# A helical minibinder for a Saprospira HPt domain

The site on this HPt domain-containing protein from Saprospira poses a mixed chemical problem. Its helices present leucine, valine and phenylalanine side chains among polar and charged ones, so a binder must cover nonpolar surface without stranding groups that need water or a hydrogen-bond partner. All structures here are computer models, and every effect on binding is a prediction made by scoring them.

Target sequence: MTALHLQLDRLKQLVGQEDKQWRPFLIDFAQELQQMQMALKNAKINKNWSKIGQLLHQLKSNLHLFGCLEAYQMAQDLEAFTQLKSPKMSLFIESFQDFLSLLKSIELEAENWPK

Starting binder sequence: MSLEDLTEEELEEKLRSKRKEFLSKVPSIYDEARRDFPDEDPIEAALRYFEEYLKELERLIDAYHKAKER

Predicted structure:
Amino acid sequence: MTALHLQLDRLKQLVGQEDKQWRPFLIDFAQELQQMQMALKNAKINKNWSKIGQLLHQLKSNLHLFGCLEAYQMAQDLEAFTQLKSPKMSLFIESFQDFLSLLKSIELEAENWPK
Amino acid sequence: MSLEDLTEEELEEKLRSKRKEFLSKVPSIYDEARRDFPDEDPIEAALRYFEEYLKELERLIDAYHKAKER
């Protein structure tokens, strides 16, 4: 079965090719994705643009490491939006919700990664 | 201190701690790599910055599996 969002080649190059070397990182990444979804939702509710940008910046690098390139690009675009002088939630929210849905899909793919 | 003196539980906790530390450092390492080596794959640049962490990770993984075999 071909993976939809994850590509682990970079991770394996960095931490090792054996299951015992990389799989614990994938499990930790799934936990990070779950925590980040909650943190991003809370920051959006509080309209805290600085916090949203900070969380996106932190998350996008790990998305790249785990080969989630579509999500990586979305995180970059959303982060740039948070850095505008007067960002408007009405122009942001649809892409932000799409991004959260993508993060959930990636979390589930990581949690169900074949043994 | 020798890793051989640690229990399986102590080694598991050290591994978990080291992995969390590694993942927490990825954003700053990518920022440095993009700034200092903008034309390179960030992973290649990151290998130079992560060397210390990766060496310790390998030692911990080896010790943990040896402890499990005991």
């Amino acid at each position: 079965m071909t993976a939809l969002h994850l590509q682990l080649d970079r991770l394996k190059q960095l931490v090792g090719q054996e299951d015992k070397q990389w799989r614990p990182f994938l499990i930790d990444f799934a936990q990070e994705l779950q925590q980040m979804q909650m943190a991003l939702k809370n920051a959006k509710i509080n309209k805290n643009w600085s916090k949203i940008g900070q969380l996106l910046h932190q998350l996008k690098s790990n998305l790249h490491l785990f080969g989630c390139l579509e999500a990586y690009q979305m995180a970059q675009d959303l982060e740039a939006f948070t850095q505008l002088k007067s960002p408007k939630m009405s122009l942001f929210i649809e892409s932000f919700q799409d991004f959260l849905s993508l993060l959930k899909s990636i979390e589930l793919e990581a949690e169900n990664w074949p043994k | 201190m020798s890793l051989e003196d640690l229990t399986e539980e102590e080694l598991e906790e050290k591994l978990r701690s080291k992995r969390k530390e590694f993942l927490s450092k990825v954003p700053s390492i990518y920022d440095e790599a993009r700034r200092d080596f903008p034309d390179e794959d960030p992973i290649e640049a990151a290998l130079r910055y992560f060397e210390e962490y990766l060496k310790e990770l390998e030692r911990l993984i080896d010790a943990y599996h040896k402890a499990k075999e005991r």

The 70-residue binder meets the site with two helices and the loop between them. Each trial changes the incumbent, the best design so far, and is compared with it.

## The nonpolar patch and its rim

Trial 1 combines F22Y/D31S/L54F. The binder's Phe22 and Leu54 both rest against target Leu14 and Val15, Phe22 also meets Phe25, and Asp31 hydrogen-bonds to target His57. The variant is far inferior by the score, and the model cannot place it reliably. A buried hydroxyl, crowding or a lost hydrogen bond could each contribute, but the trial cannot separate them.

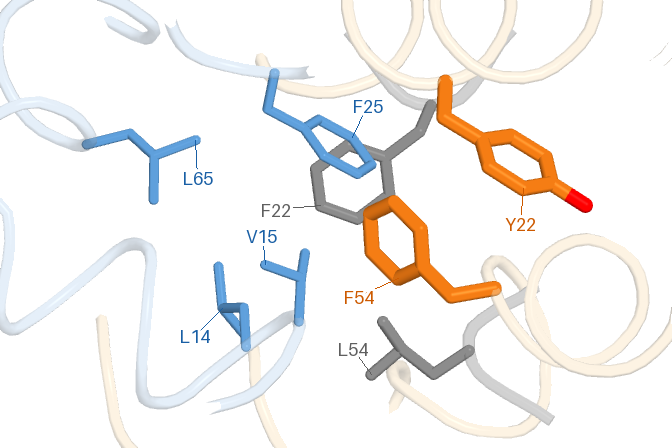
F22Y and L54F beside target Leu14, Val15, Phe25 and Leu65, with old side chains in gray, new ones in orange and target residues in blue. These views use one predicted model apiece and draw its polar contacts as dashes; only those that persist from model to model count as bonds in the text.

Trial 2 makes H65E in the second helix, where the histidine lies against target Lys20. The change is predicted to stabilize the complex and enters the incumbent. Glutamate keeps the contact, and although no salt bridge appears, its negative charge plausibly suits the lysine.

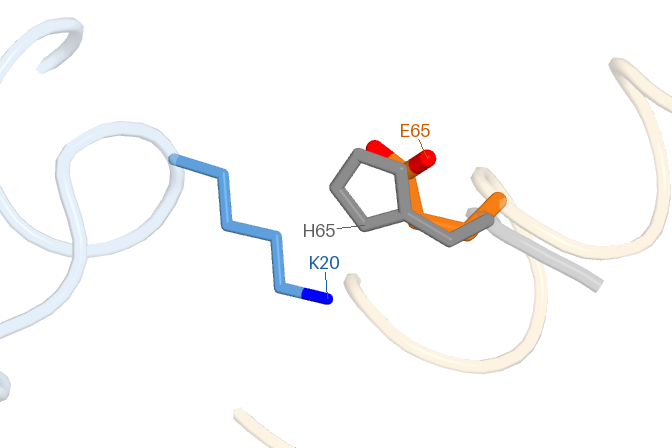
H65E beside target Lys20.

## Along the first helix

Trial 3 tests L23M. The binder's Leu23 touches target Phe25, Asp28 and Phe66, and makes a backbone hydrogen bond with Asn62. The score is essentially unchanged, so leucine stays. Methionine trades Asp28 for Phe29 and keeps the rest, suggesting that either nonpolar side chain can serve among these rings.

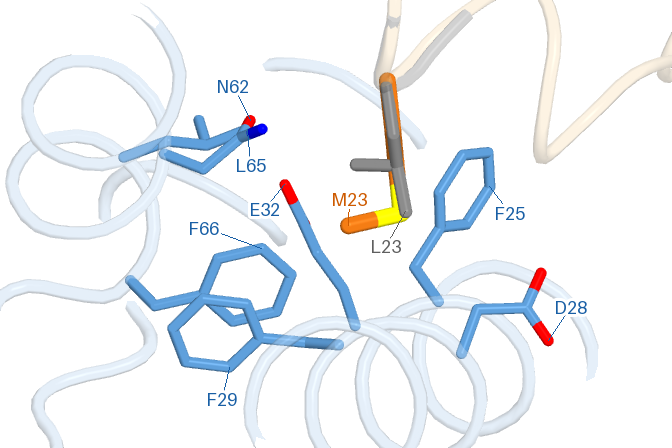
L23M among target Phe25, Asp28, Phe29, Asn62 and Phe66.

In trial 4, D31E lengthens the acid that hydrogen-bonds to target His57. This is inferior by the score. Glutamate retains the bond and also leans against the histidine, so no lost contact explains the result; ordering a longer, more flexible side chain may cost more than it returns.

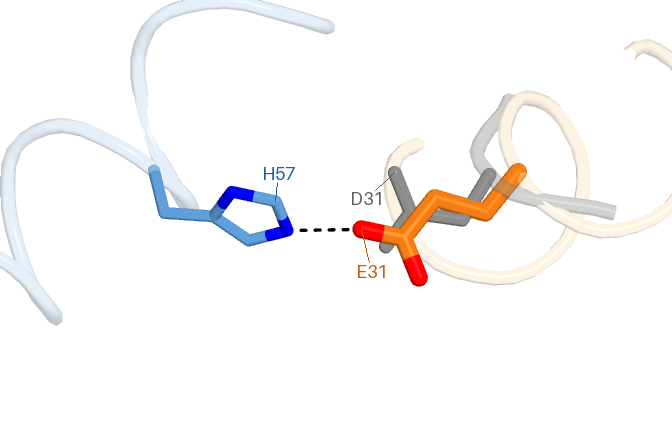
D31E beside target His57.

Trial 5, R34Y, replaces an arginine hydrogen-bonded to target Tyr72. The two designs score about level, and arginine remains. The new tyrosine makes a hydrogen bond to the same partner, so reach may matter more here than positive charge.

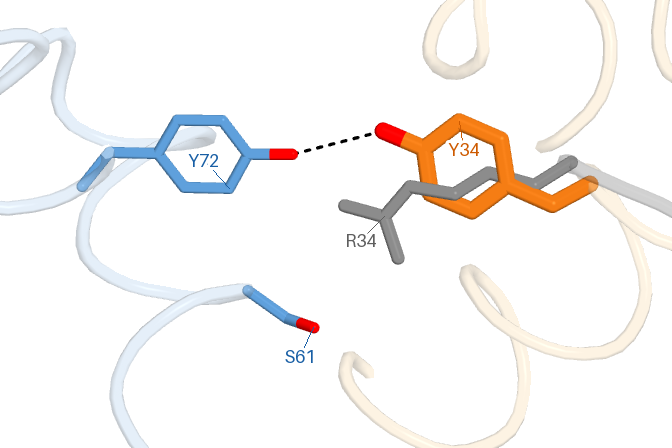
R34Y with target Ser61 and Tyr72.

Trial 6 removes a hydroxyl with Y30F. The binder's Tyr30 lies against target Ser61 and His64 and hydrogen-bonds to the latter. The prediction is a destabilized complex. Phenylalanine keeps only Ser61, while binder Arg19 fits less closely against Asp28 and Leu54 loses Val15. The hydroxyl may help seat an aromatic ring at this polar spot.

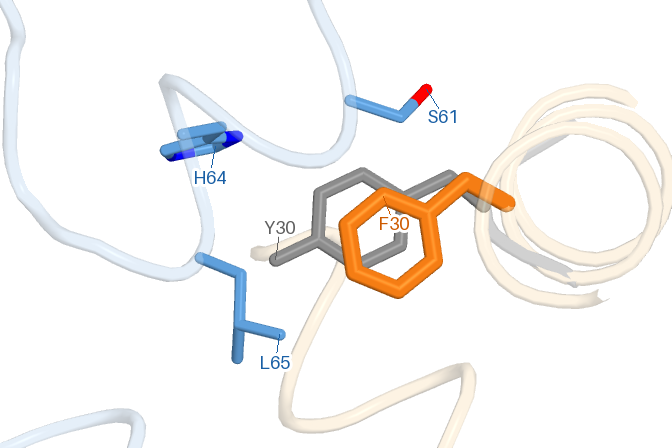
Y30F with target Ser61, His64 and Leu65.

## Charges and contacts at the margins

Trial 7 reverses a charge with K20E, at a binder lysine that only grazes target Asp28 and Gln31. The variant is inferior by the score. Glutamate finds no lasting partner, and the likely cost is exchanging attraction to Asp28 for repulsion.

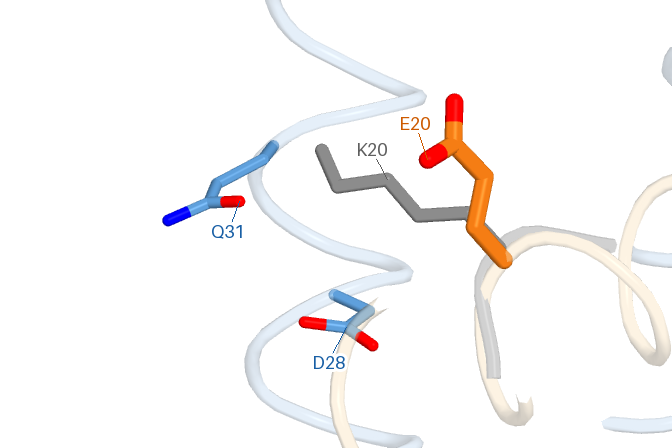
K20E near target Asp28 and Gln31.

Trial 8, Y30I, returns to the tyrosine that engages target Ser61 and His64. The score hardly moves, and tyrosine is retained. Isoleucine just brushes Ser61 and binder Glu44 loses its hydrogen bond to Gln13, but binder Ile43 now meets His64. That compensation, absent with phenylalanine, may explain the difference, and the hydroxyl is evidently not indispensable.

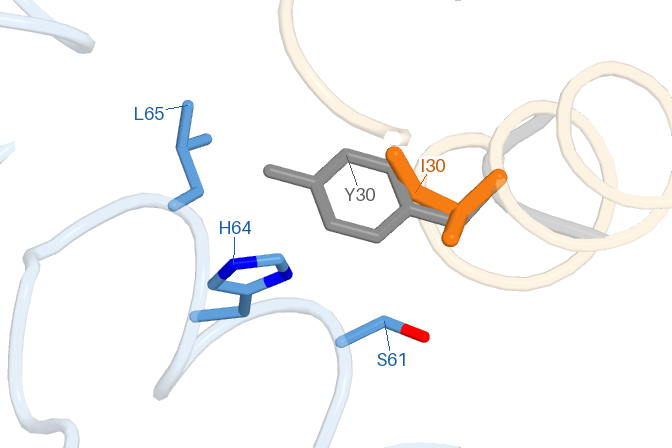
Y30I with target Ser61, His64 and Leu65.

Trial 9 brings K20D/L23E/E44D together. Binder Lys20 sits near target Asp28 and Gln31, Leu23 contacts Phe25, Asp28 and Phe66, and Glu44 hydrogen-bonds to Gln13. The combination is predicted to destabilize the complex severely, leaving no trustworthy binding arrangement. New acids near Asp28, one in a largely nonpolar setting, are plausible culprits, though no change is isolated.

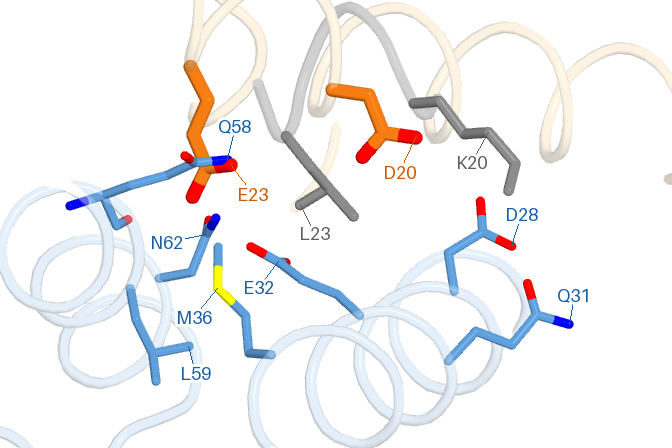
L23E and K20D laid onto the earlier design's pose, near target Asp28, Gln31, Glu32, Gln58 and Asn62.

Trial 10 is R19V. The arginine lies across target Pro24, Phe25 and Asp28 and forms a salt bridge with that aspartate. Predicted stability is about the same, so arginine stays. Valine touches the same residues and binder Lys20 takes over the salt bridge, which probably cushions the change, although Glu44 releases Gln13.

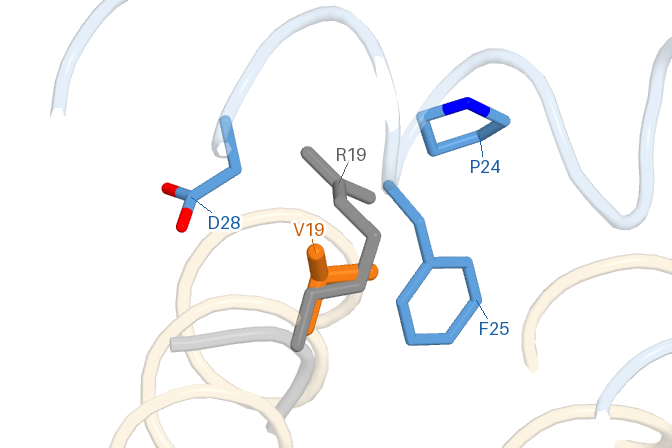
R19V against target Pro24, Phe25 and Asp28.

Trial 11 tests F22Y/D41N/E44L. Binder Phe22 covers target Leu14, Val15 and Phe25, the loop's Asp41 forms a salt bridge with Arg10, and Glu44 bonds to Gln13. By the score this is far inferior, and its placement on the target is uncertain. F22Y also appears in trial 1, casting suspicion on a hydroxyl in the nonpolar patch, but losing the acids could matter as much.

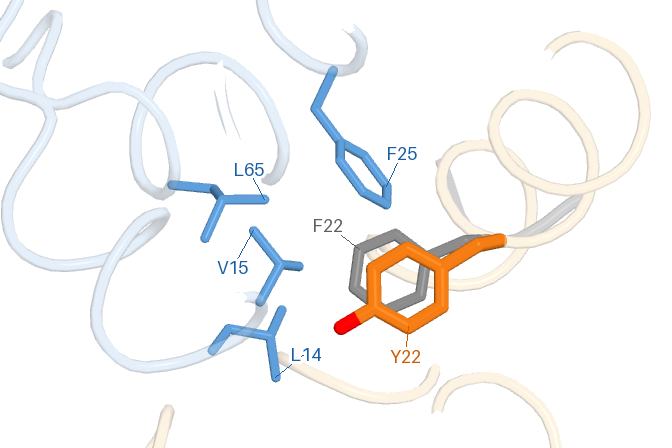
F22Y beside target Leu14, Val15, Phe25 and Leu65.

In trial 12, K20V puts an uncharged residue in place of the binder lysine skirting target Asp28 and Gln31. It is predicted to destabilize the complex. Valine makes no persistent target contact, though binder Val26 gains Leu65. Since glutamate also fares worse here, the positive charge itself seems useful; valine's poor helix propensity may add to the cost.

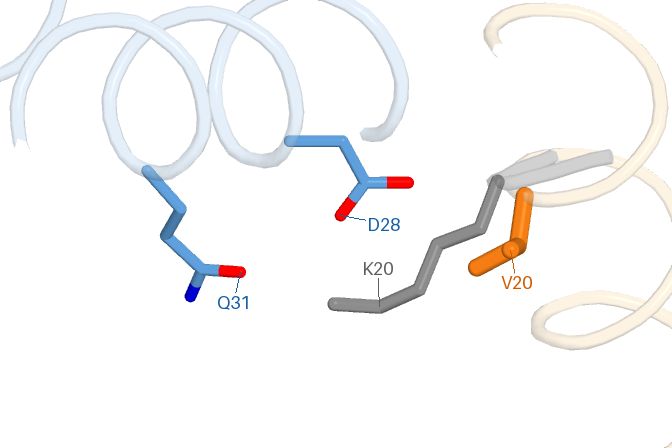
K20V near target Asp28 and Gln31.

Trial 13 makes P42S at the start of the second helix, where proline rests on target His64. The result is inferior by the score. Serine scarcely reaches the histidine, and binder Glu44 loses Gln13 while Val26 gains Leu65. Proline probably supplies both a contact surface and useful rigidity.

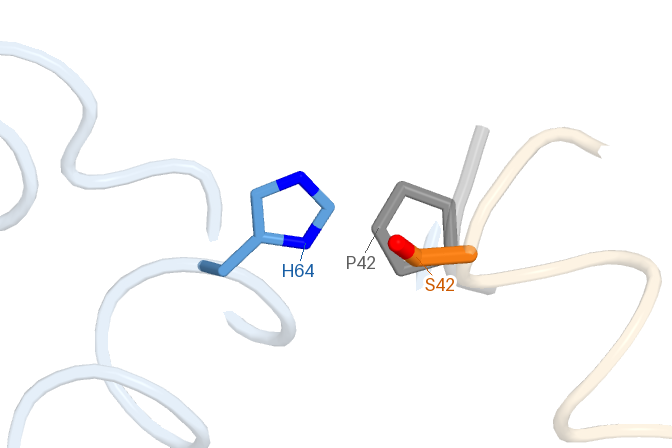
P42S beside target His64.

## Around Gln21, Tyr72 and the nonpolar patch

Trial 14, E58N, changes a second-helix glutamate with no regular target partner. The variant is superior by the score and becomes the incumbent. Asparagine hydrogen-bonds to target Gln21, a likely source of the gain: its short amide can both donate and accept such bonds.

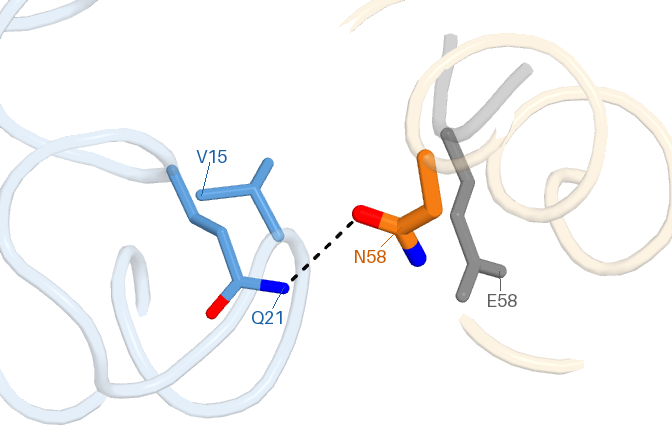
E58N with target Val15 and Gln21.

Trial 15 tries R34Q at the arginine bonded to target Tyr72. The complex is predicted to be less stable. Glutamine makes only glancing contact, and binder Ile43, Glu44 and Asn58 lose their respective contacts with Leu14, Gln13 and Gln21. Arginine and tyrosine both span the gap to Tyr72, whereas glutamine appears too short.

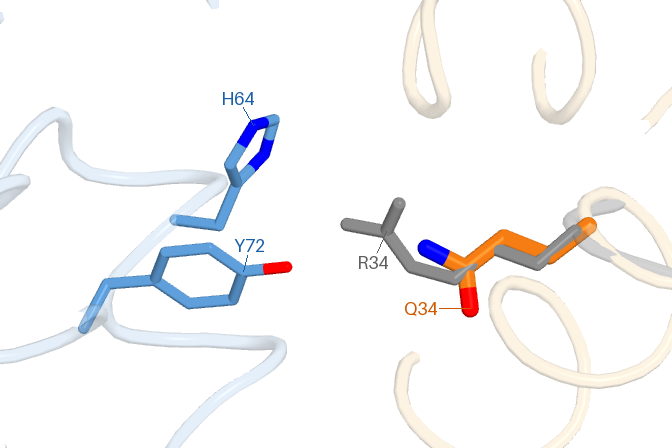
R34Q with target His64 and Tyr72.

Trial 16 adds a hydroxyl through F50Y, on a ring lying against target Leu14. The score shows no real difference, and phenylalanine stays. Tyrosine nearly loses Leu14 and binder Pro42 loses His64, so the contacts do not explain why it holds level.

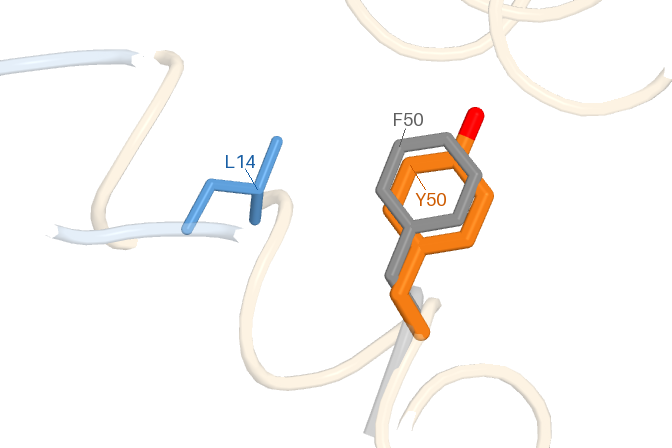
F50Y beside target Leu14.

Trial 17 introduces L57Y, where the binder's leucine meets target Phe25. This is predicted to stabilize the complex and is carried forward. Tyrosine keeps Phe25, and its broader aromatic face may cover that ring better. Elsewhere, binder Ala46 gains Leu14, Glu44 loses Gln13, and Arg34 approaches the like-charged target Lys60, so the gain may reflect a wider adjustment.

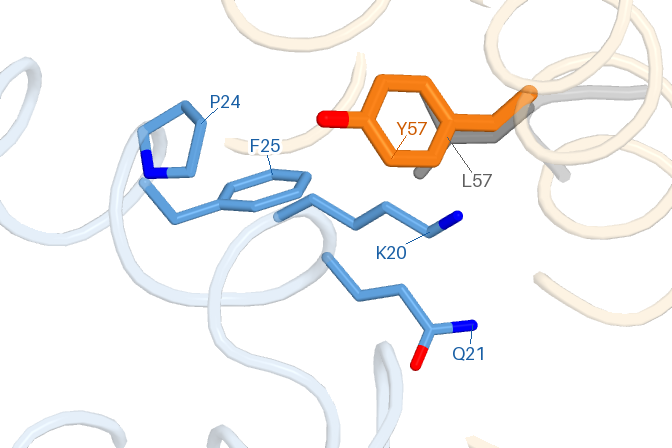
L57Y among target Lys20, Gln21, Pro24 and Phe25.

Trial 18 combines F22I/F37Y/L60T. Binder Phe22 contacts target Leu14, Val15 and Phe25, while Phe37 in the loop and Leu60 in the second helix have no consistent partner on the target. The combination is superior by the score, and all three changes are kept. Isoleucine touches only Phe25, binder Ala46 loses Leu14, and Tyr37 and Thr60 remain uninvolved. These contacts do not account for the gain, and no single change can be credited.

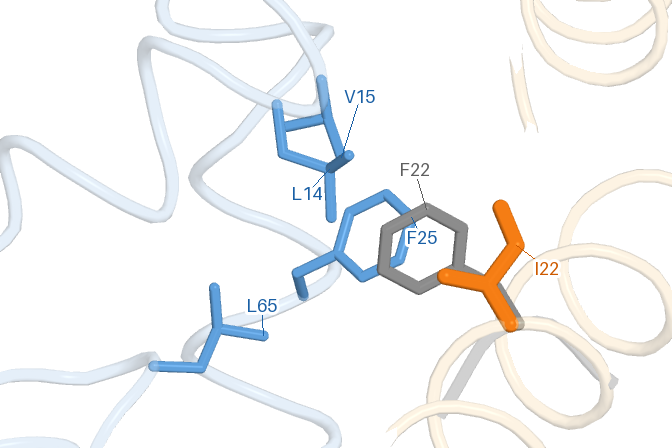
F22I beside target Leu14, Val15, Phe25 and Leu65.

## What the site asks of a binder

The best design carries F22I/F37Y/L57Y/E58N/L60T/H65E. It is far superior to the start by the score, and its interface is modelled with confidence.

Final binder sequence: MSLEDLTEEELEEKLRSKRKEILSKVPSIYDEARRDYPDEDPIEAALRYFEEYLKEYNRTIDAYEKAKER

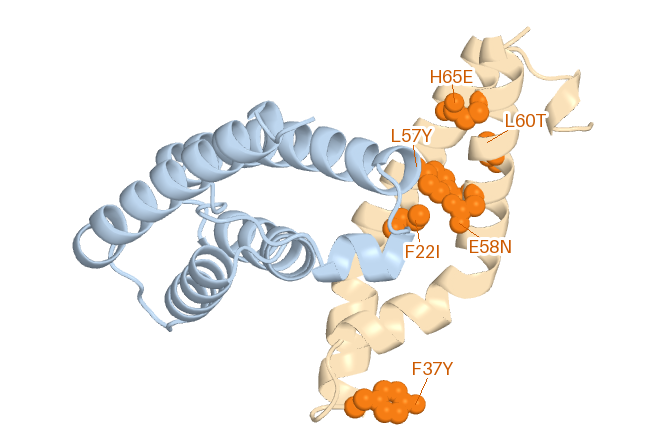
The whole final complex, with the target in pale blue, the binder in pale orange and side chains that differ from the start as orange spheres.

The predictions favor a largely nonpolar centre. Binder Ile22, Leu23 and Tyr57 gather around target Phe25, with methionine tolerated at 23 and tyrosine preferred to leucine at 57. Binder Ile43, Leu47 and Leu54 cover target Leu14, while Val26 and Pro27 sit against Ser61.

Around that centre, they favor polar groups of suitable length and charge: binder Asp31 for target His57, arginine or tyrosine at 34 for Tyr72, and Asn58 for Gln21. Positive charge at binder 19 and 20 suits target Asp28, though Arg19 can give way to valine when Lys20 takes its bridge. Binder Asp41 pairs with target Arg10, a contact never tested alone. Target His64 is served by binder Pro42 and Tyr30, with isoleucine a workable alternative at 30. Glutamate is favored over histidine at binder 65, although in the final model it is Ile61 that lies against target Lys20.

The predictions argue against glutamate or valine at binder 20, phenylalanine at 30, glutamate at 31, glutamine at 34 and serine at 42. Tyrosine at 22 and an acid at 23 also warrant caution, though the evidence against them comes only from combined changes.